# A nanobody against an Aha1-like protein from Actinomycetes

The target is an Activator of Hsp90 ATPase homologue 1/2-like C-terminal domain-containing protein: MPHPFEIREDITVEATPDQVWEAIATGPGISSWFLGRTEVEPAEGGRVRIEMPDWSSEATVTAWKPGRHFAYREDENPDGTFMALEYHVEGNGSSTVVRFVHSGFLGDDWEDEYDALTQGDRMYLEKLGVYLKHFAGRTATFTLFETRENIPRERAWNALRTVTGLGETVSVGDKARITVDGLAPAEGVIDFARLPHWVGVTTDDGFYAFMHAQDSVVIEYSGFGDVDGPAIERAWQSWLTTTFA

The starting binder is a nanobody, numbered sequentially along its chain: QVQLVESGGGLVQAGGSLRLSCAASRRGFYELSSAWFRQAPGKEREFVAKIRMSSGSTTYGDSVKGRFTISRDKGKNTVYLQMDSLKPEDTAVYYCAARMTLFGGQLAKRQDYWGQGTQVTVSS

This is the structural model for those sequences.
């Protein structure tokens, strides 16, 4: 039997309401900080399509108030489950509150699914905050999603601390230095952290999220401008392979 | 991309034991639960056992309680079904199934995946 759920998260971002709107309600904007590639038809009743290499999701826009309110509802599954997302934007100049609501109906394992959604919502809202703070109005020219399964948490973070130059404690504002074979070293700053879950590192050209979830190492990157995407992809794929051989 | 592969089926005498394995490839998916089902010729598919990944809690069908044990290797994408005190009525194709979701909020869409099945035959 489907089980209702609701997750509410508010964030305050260093961006105007118009910058927030572009980030959360346009395909190019969403695709710059969120997973996959998103297309949005900008009107109530329009379609939202989210594509990954091996699956996709479709939804219908249920609220469209430019600069203020964007919501969409995924197509219902045969078992009556679905998800809906809602953004409210409230701004006063250069500081904007984004109110996020994630709701719908989950299946028989709803508690575990709810936990996964809660962690994911928190992480991606951190990425939205970083995007708006440093890259607002720009569209990512390259995105990365690489994983390695069956890596225990301690082993994962020992390796991730090494490749990012991080110490045993991590605070927002700390300096990082990403050193991976095949790329020039990149200086960065920690913009978000919630250990033992994730650390976000912002560089001049983009931002990373380094994560450990359910015994998997996950590396996400959004790059801007003239980054060498193929080289970045090869370097991180090689790093995951050799480091966790 | 998600694939489930069963192994360990075969022919066994009544009173014997078998251990089934289900190996999963889940690149980027968050596994919620795994289960075993079985289907004998001409019968409806029957629930056998389920394990929740977060808690490790287990549930069993009435016909197999006390004889079958579902388990997982923590940190691995492998689930096991230990079948003891086998009876001819346990003869079936055994399927593993997994309920998964993507890690993260806006893409967290639940999906169920099924293996191809492995034959278990219990002779009298």
């Amino acid at each position: 039997m489907p089980h209702p759920f609701e997750i509410r998260e508010d964030i305050t971002v260093e961006a105007t309401p118009d910058q927030v709107w572009e980030a959360i309600a346009t395909g190019p904007g969403i695709s710059s900080w969120f997973l996959g590639r998103t297309e949005v038809e900008p009107a109530e009743g329009g379609r939202v399509r989210i594509e990954m290499p091996d699956w996709s999701s479709e939804a219908t826009v249920t609220a469209w108030k430019p600069g203020r309110h964007f919501a969409y509802r995924e197509d219902e599954n045969p078992d009556g489950t679905f998800m809906a997302l809602e953004y409210h934007v409230e701004g006063n100049g250069s500081s904007t509150v984004v109110r996020f609501v994630h709701s719908g109906f989950l299946g028989d394992d709803w508690e575990d699914e709810y936990d996964a959604l809660t962690q994911g919502d928190r992480m991606y809202l951190e990425k939205l905050g970083v995007y708006l703070k440093h890259f607002a109005g720009r569209t990512a020219t390259f995105t990365l999603f690489e994983t390695r399964e069956n890596i225990p948490r301690e082993r994962a973070w020992n390796a991730l601390r090494t490749v990012t130059g991080l110490g045993e404690t991590v605070s927002v504002g700390d300096k990082a230095r990403i050193t991976v074979d095949g790329l020039a070293p990149a200086e960065g700053v920690i913009d978000f952290a919630r250990l033992p879950h994730w650390v976000g590192v912002t560089t001049d050209d983009g931002f990373y999220a380094f994560m450990h979830a359910q015994d998997s190492v996950v590396i996400e990157y959004s790059g801007f401008g003239d980054v060498d995407g193929p080289a970045i992809e090869r370097a991180w794929q090689s790093w995951l392979t050799t480091t966790f051989a | 991309q998600v694939q489930l592969v069963e192994s360990g089926g075969g022919l066994v005498q009544a009173g014997g034991s078998l251990r089934l394995s289900c190996a999963a490839s889940r690149r980027g998916f968050y596994e919620l639960s795994s289960a075993w089902f079985r289907q004998a010729p001409g019968k409806e598919r029957e629930f056998v056992a389920k394990i929740r990944m977060s808690s490790g809690s287990t549930t069993y069908g009435d016909s197999v309680k006390g004889r079958f044990t579902i388990s997982r290797d923590k940190g691995k994408n492998t689930v096991y079904l230990q079948m003891d005190s086998l009876k001819p009525e346990d003869t079936a194709v055994y399927y593993c199934a997994a309920r998964m979701t993507l890690f993260g909020g806006q893409l967290a869409k639940r999906q169920d995946y099924w293996g191809q099945g492995t034959q278990v035959t219990v002779s009298s």

The target site has a hydrophobic pocket around F34, L85 and F100, with W55 nearby, an acidic stretch from D108 to E113, and a strand-and-loop edge around Q214. Every structure and binding verdict here comes from computation, not experiment.

## The pocket and its surroundings

Round 1. Does binding get better or worse with L102P/Q106M/A108S?

Prediction: Better, and this becomes the current lead. In CDR3, M106 gives up glutamine's hydrogen bond to target Y87 but keeps F34, L85 and F100 and adds D121, Y124 and L125. Flexible, nonpolar methionine plausibly suits this pocket. Binder P102 still rests on target W55, while S108 loosens its hold on target M83 and L117.

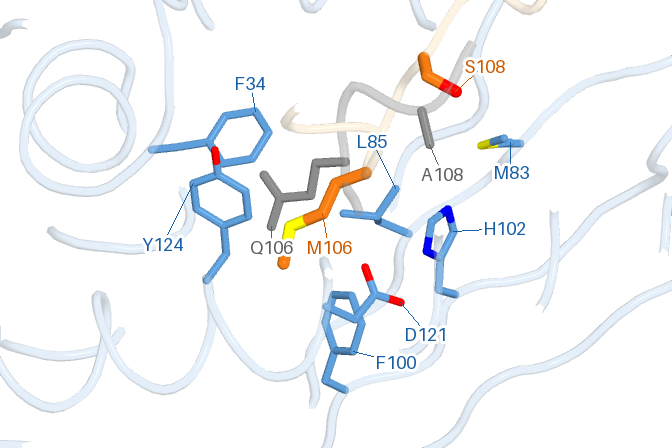
Q106M and A108S near target F34, M83 and Y124, with old side chains gray, new ones orange and target residues blue. These views use one predicted model apiece and draw its polar contacts as dashes; only those that persist from model to model count as bonds in the text.

Round 2. True or false: S33D/R99Q/K109N binds less well than the current lead.

Prediction: True. CDR1 residue 33 loses its hydrogen bond to target D109, and CDR3 residue 99 its salt bridge there. Adding negative charge and removing positive charge near an acidic loop probably outweighs binder N109's new contacts with target W55, S57 and E74.

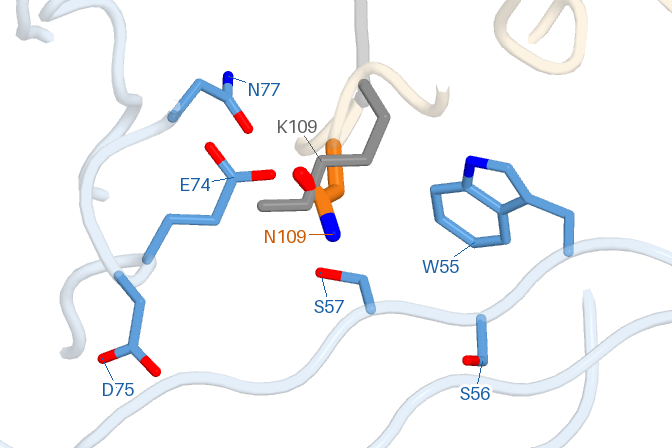
K109N beside target W55, S57, E74 and N77.

## The Q214 edge

Round 3. What happens to binding with G28N/S54Y?

Prediction: It likely stays put, so the lead stands. CDR1's N28 gains hydrogen bonds to target D54 and T147, and CDR2's Y54 gains one to Q214. Binder E31 loses its own bond to Q214, so gains and losses may cancel.

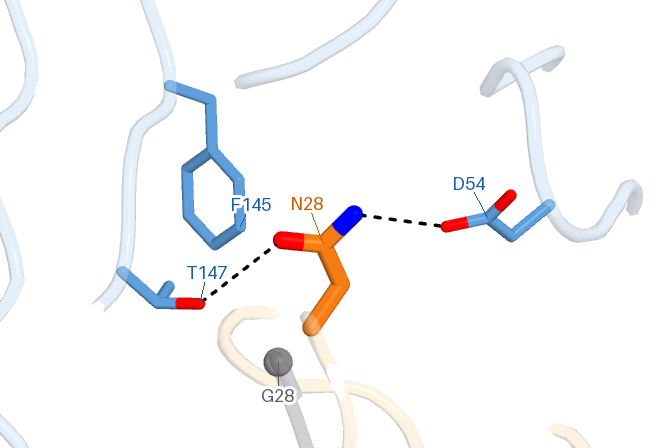
G28N with target D54, F145 and T147.

Round 4. Does S54K/F103R leave binding intact?

Prediction: No, it impairs binding. Binder K54 gains a salt bridge to target D115, but R103 in CDR3 loses phenylalanine's packing on target F145 and hydrogen-bonds to S216. A charge may sit poorly on this largely nonpolar patch.

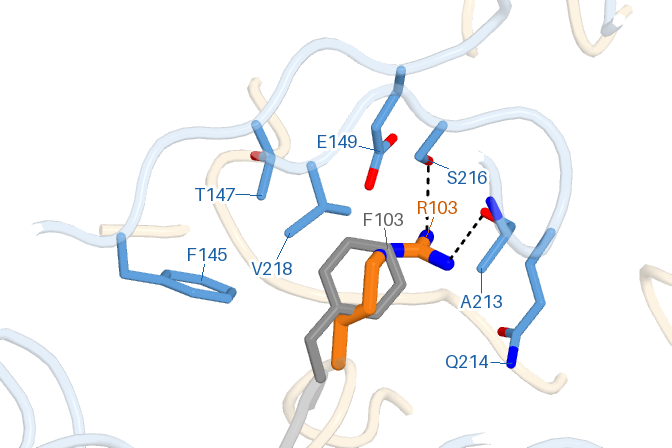
F103R among target F145, S216 and V218.

Round 5. Should R26H/R27H/G104V be carried forward?

Prediction: No; it seems to undermine binding. The shorter H26 in CDR1 loses arginine's hydrogen bonds to target E149, Q214 and S216. Binder H27 bonds to target E149 and V104 packs on target L35 and W55, apparently without making up the loss.

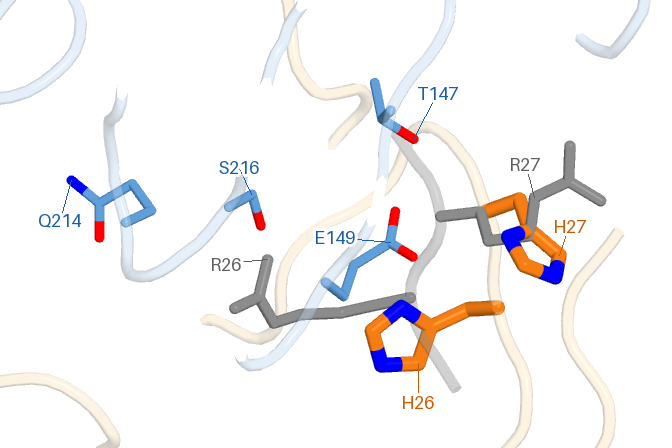
R26H and R27H near target E149, Q214 and S216.

Round 6. Does E31H/M53W make binding worse or better?

Prediction: Better, giving a new lead. Binder H31 keeps the backbone bond to target Q214, and W53 in CDR2, like the methionine, hardly reaches the target. These contacts explain little, though shedding a negative charge may help against an acidic surface.

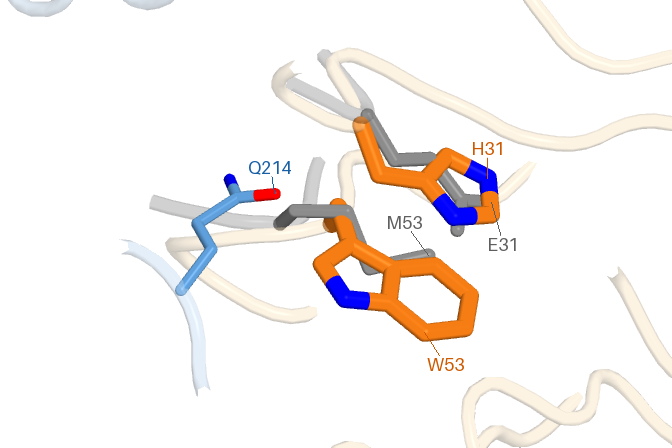
E31H and M53W beside target Q214.

## The acidic stretch

Round 7. True or false: with R99L, binding falls below the current lead's.

Prediction: True. Leucine cannot replace arginine's salt bridge to target D109 and only grazes that residue. This lone mutation, consistent with round 2, suggests that the positive charge matters.

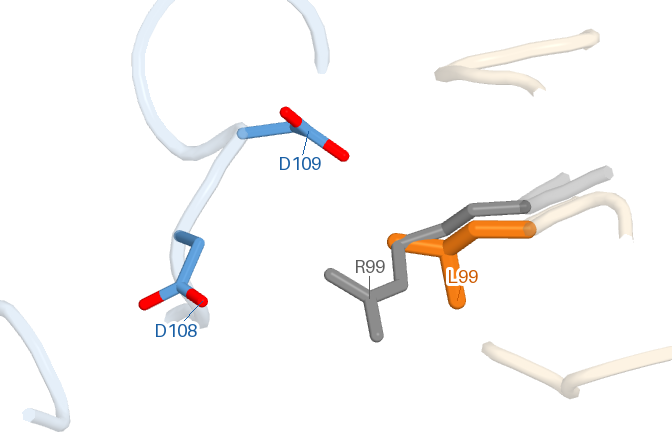
R99L facing target D108 and D109.

Round 8. What does T101I/Q111R do to binding?

Prediction: It likely goes up, and the lead adopts both. These CDR3 positions previously made only glancing contact. Now both pack on target E113, and binder R111 forms a salt bridge with it. Added bulk and complementary charge could each contribute.

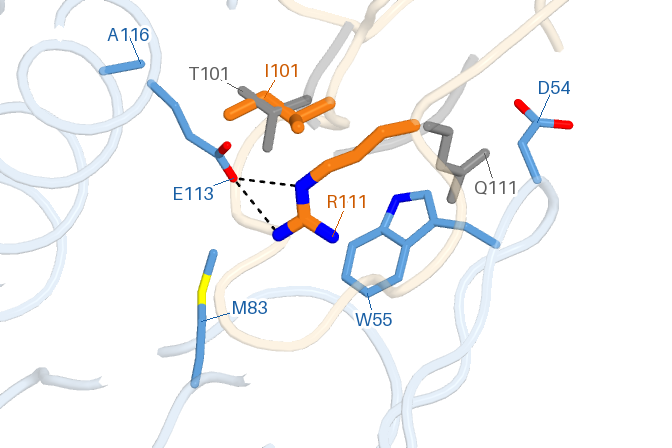
Q111R and T101I near target W55, E113 and A116.

Round 9. Does binding survive G28S/S33N intact?

Prediction: No, it drops sharply. Binder N33 keeps serine's hydrogen bond to target D109, while S28 loses glycine's faint contact with target F145 and T147. Binder R26 also loses a bond to target Q214, but the contacts do not explain so large a fall.

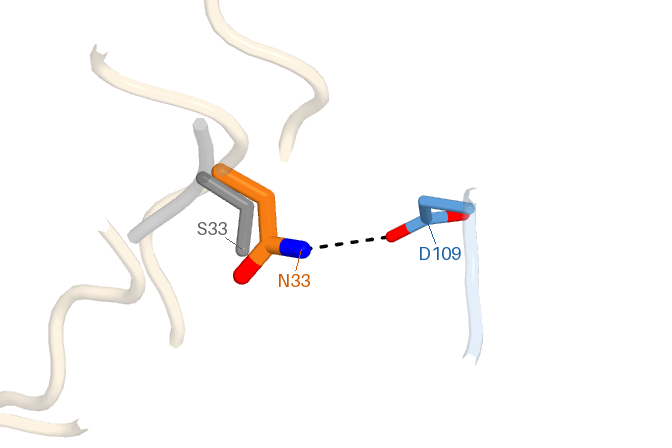
S33N beside target D109.

Round 10. Is L32A/G104L worth keeping?

Prediction: No; it seems to undermine binding severely. In CDR1, the small A32 loses leucine's packing on target D112 and E113. In CDR3, L104 reaches target Y124 and M211, while binder Y30 and H31 lose contacts with target A116 and Q214. Added bulk may displace the binder, though either mutation could be responsible.

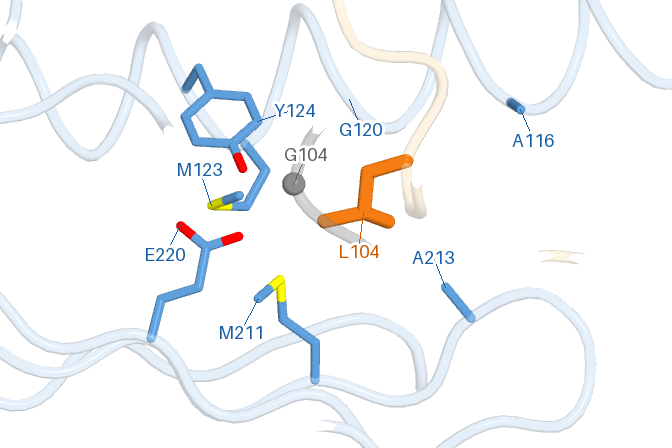
G104L near target Y124 and M211, with the old binder laid onto the new pose.

## Around W55 and the helix bearing A116

Round 11. Is binding better or worse with P102A/S108T?

Prediction: Worse. Binder A102 still touches target W55, and T108 trades serine's backbone bond to target S57 for packing on W55. Losing that bond or proline's rigidity may unsettle CDR3.

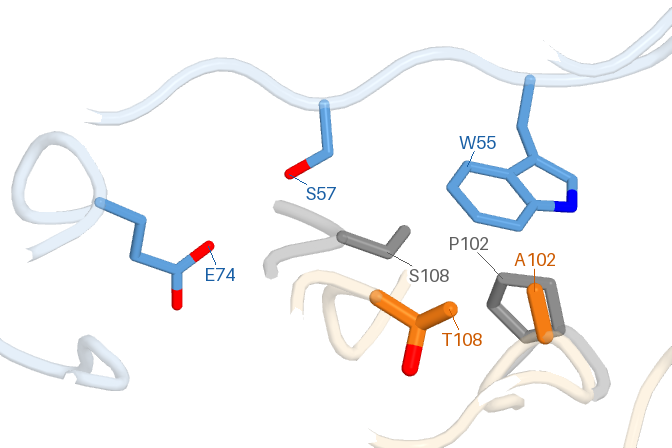
S108T and P102A near target W55, S57 and E74.

Round 12. True or false: L32I/G105L binds less well than the current lead.

Prediction: True. Binder I32 adds target D109 to leucine's contacts, and L105 packs on target F34 and W55, which glycine scarcely reached. But binder R111 loses its salt bridge to target E113. The extra packing perhaps comes at the expense of CDR3's fit.

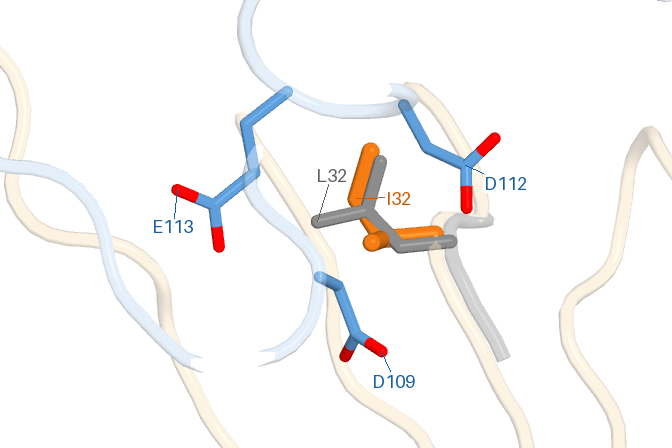
L32I against target D109, D112 and E113.

Round 13. What happens to binding with R26M/Y30D/R99L?

Prediction: It likely falls steeply, and no reliable pose emerges, so the new contacts are unknown. In the lead, binder R26 bonds to target Q214 and S216, Y30 packs on target A116, A213 and Q214, and R99 pairs with target D109. The replacements are chemically ill suited to those jobs.

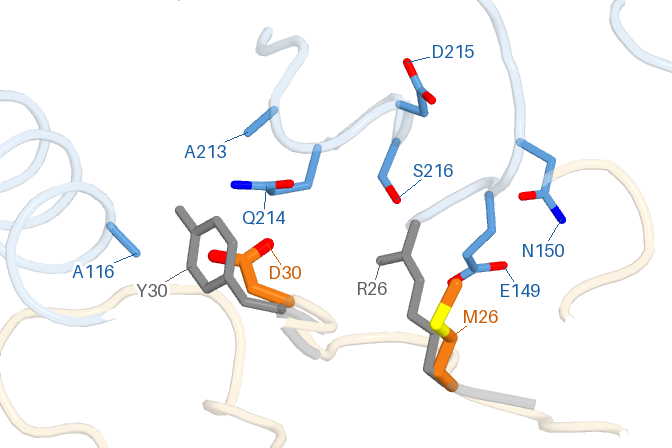
Y30D and R26M with target A116, Q214 and S216.

Round 14. Does Y30D alone leave binding intact?

Prediction: No, it badly impairs binding. Binder D30 keeps only target Q214, losing A116 and A213, and the pose shifts. The tyrosine ring appears to anchor CDR1 where a short, charged side chain cannot.

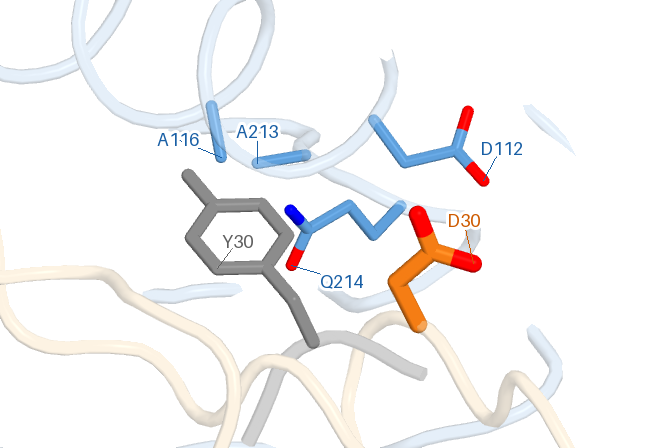
Y30D among target A116, A213 and Q214.

Round 15. Should H31I go forward?

Prediction: Yes; it seems to boost binding and becomes the lead. Binder I31 makes the same backbone bond to target Q214 as histidine. Elsewhere, binder R52 gains a salt bridge to target D109 and F103 reaches target M211, so the benefit may be indirect.

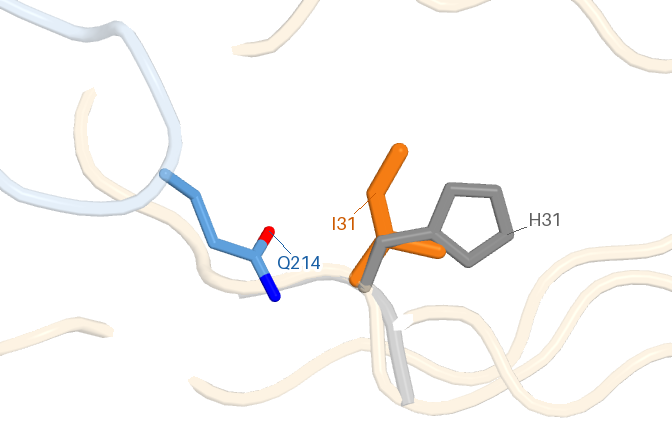
H31I beside target Q214.

## CDR3 and its flanks

Round 16. Does binding get better or worse with F103Y/M106Q?

Prediction: Worse. Binder Q106 regains the bond to target Y87 but loses methionine's packing on W33, F100, Y124 and L125. Binder Y103 exchanges target M211 and A213 for F145. Both additions of polarity plausibly suit these surfaces poorly, echoing rounds 1 and 4.

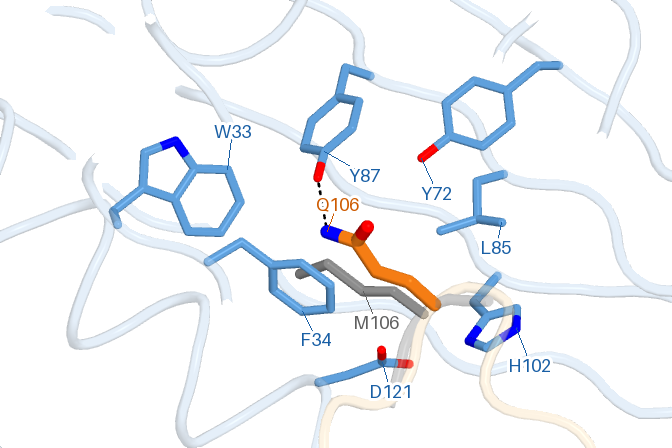
M106Q among target W33, F34, L85 and Y87.

Round 17. True or false: G28Y/R110Y binds less well than the current lead.

Prediction: True. Binder Y28 gains packing on target M52, P53, D54 and F145. However, binder Y110 swaps arginine's salt bridges to target D79 and E113 for a hydrogen bond to D79 and contact with T81. Losing the charge is a likely cost.

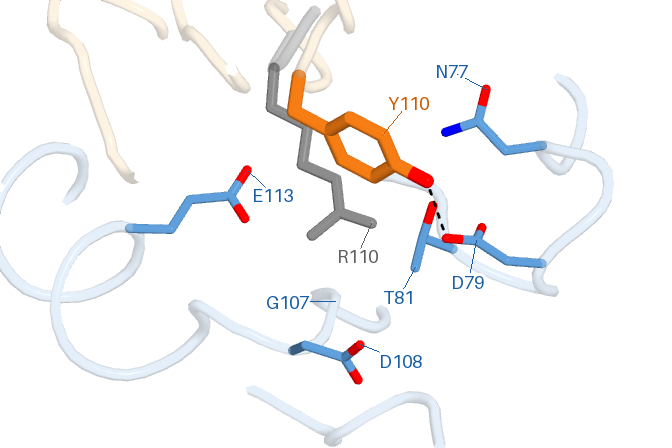
R110Y near target D79, T81 and E113.

## The whole interface

The best design comes from round 15. It carries E31I/M53W/T101I/L102P/Q106M/A108S/Q111R and is predicted to bind far better than the start, with a confidently modelled interface.

Its sequence: QVQLVESGGGLVQAGGSLRLSCAASRRGFYILSSAWFRQAPGKEREFVAKIRWSSGSTTYGDSVKGRFTISRDKGKNTVYLQMDSLKPEDTAVYYCAARMIPFGGMLSKRRDYWGQGTQVTVSS

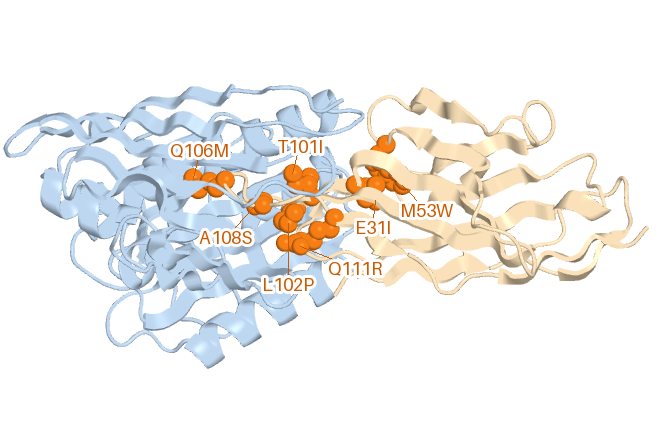
The final complex, with the target pale blue, the binder pale orange and side chains that differ from the start as orange spheres.

What does this target want? The predictions favor a nonpolar CDR3 center: binder M106 in the target's F34, L85 and F100 pocket, L107 alongside, P102 on target W55 and F103 on target M211, A213 and V218. Around it they favor positive charge, with binder K50, R52, R99 and R110 facing the target's acidic residues. In CDR1 they favor aromatic Y30, isoleucine at 31, leucine at 32 and R26 reaching target Q214.

The clearest things to avoid are aspartate at binder position 30 and loss of the arginine at 99. More tentatively, since these mutations come in combinations, the predictions discourage polar replacements at 103 and 106 and bulk at glycines 104 and 105.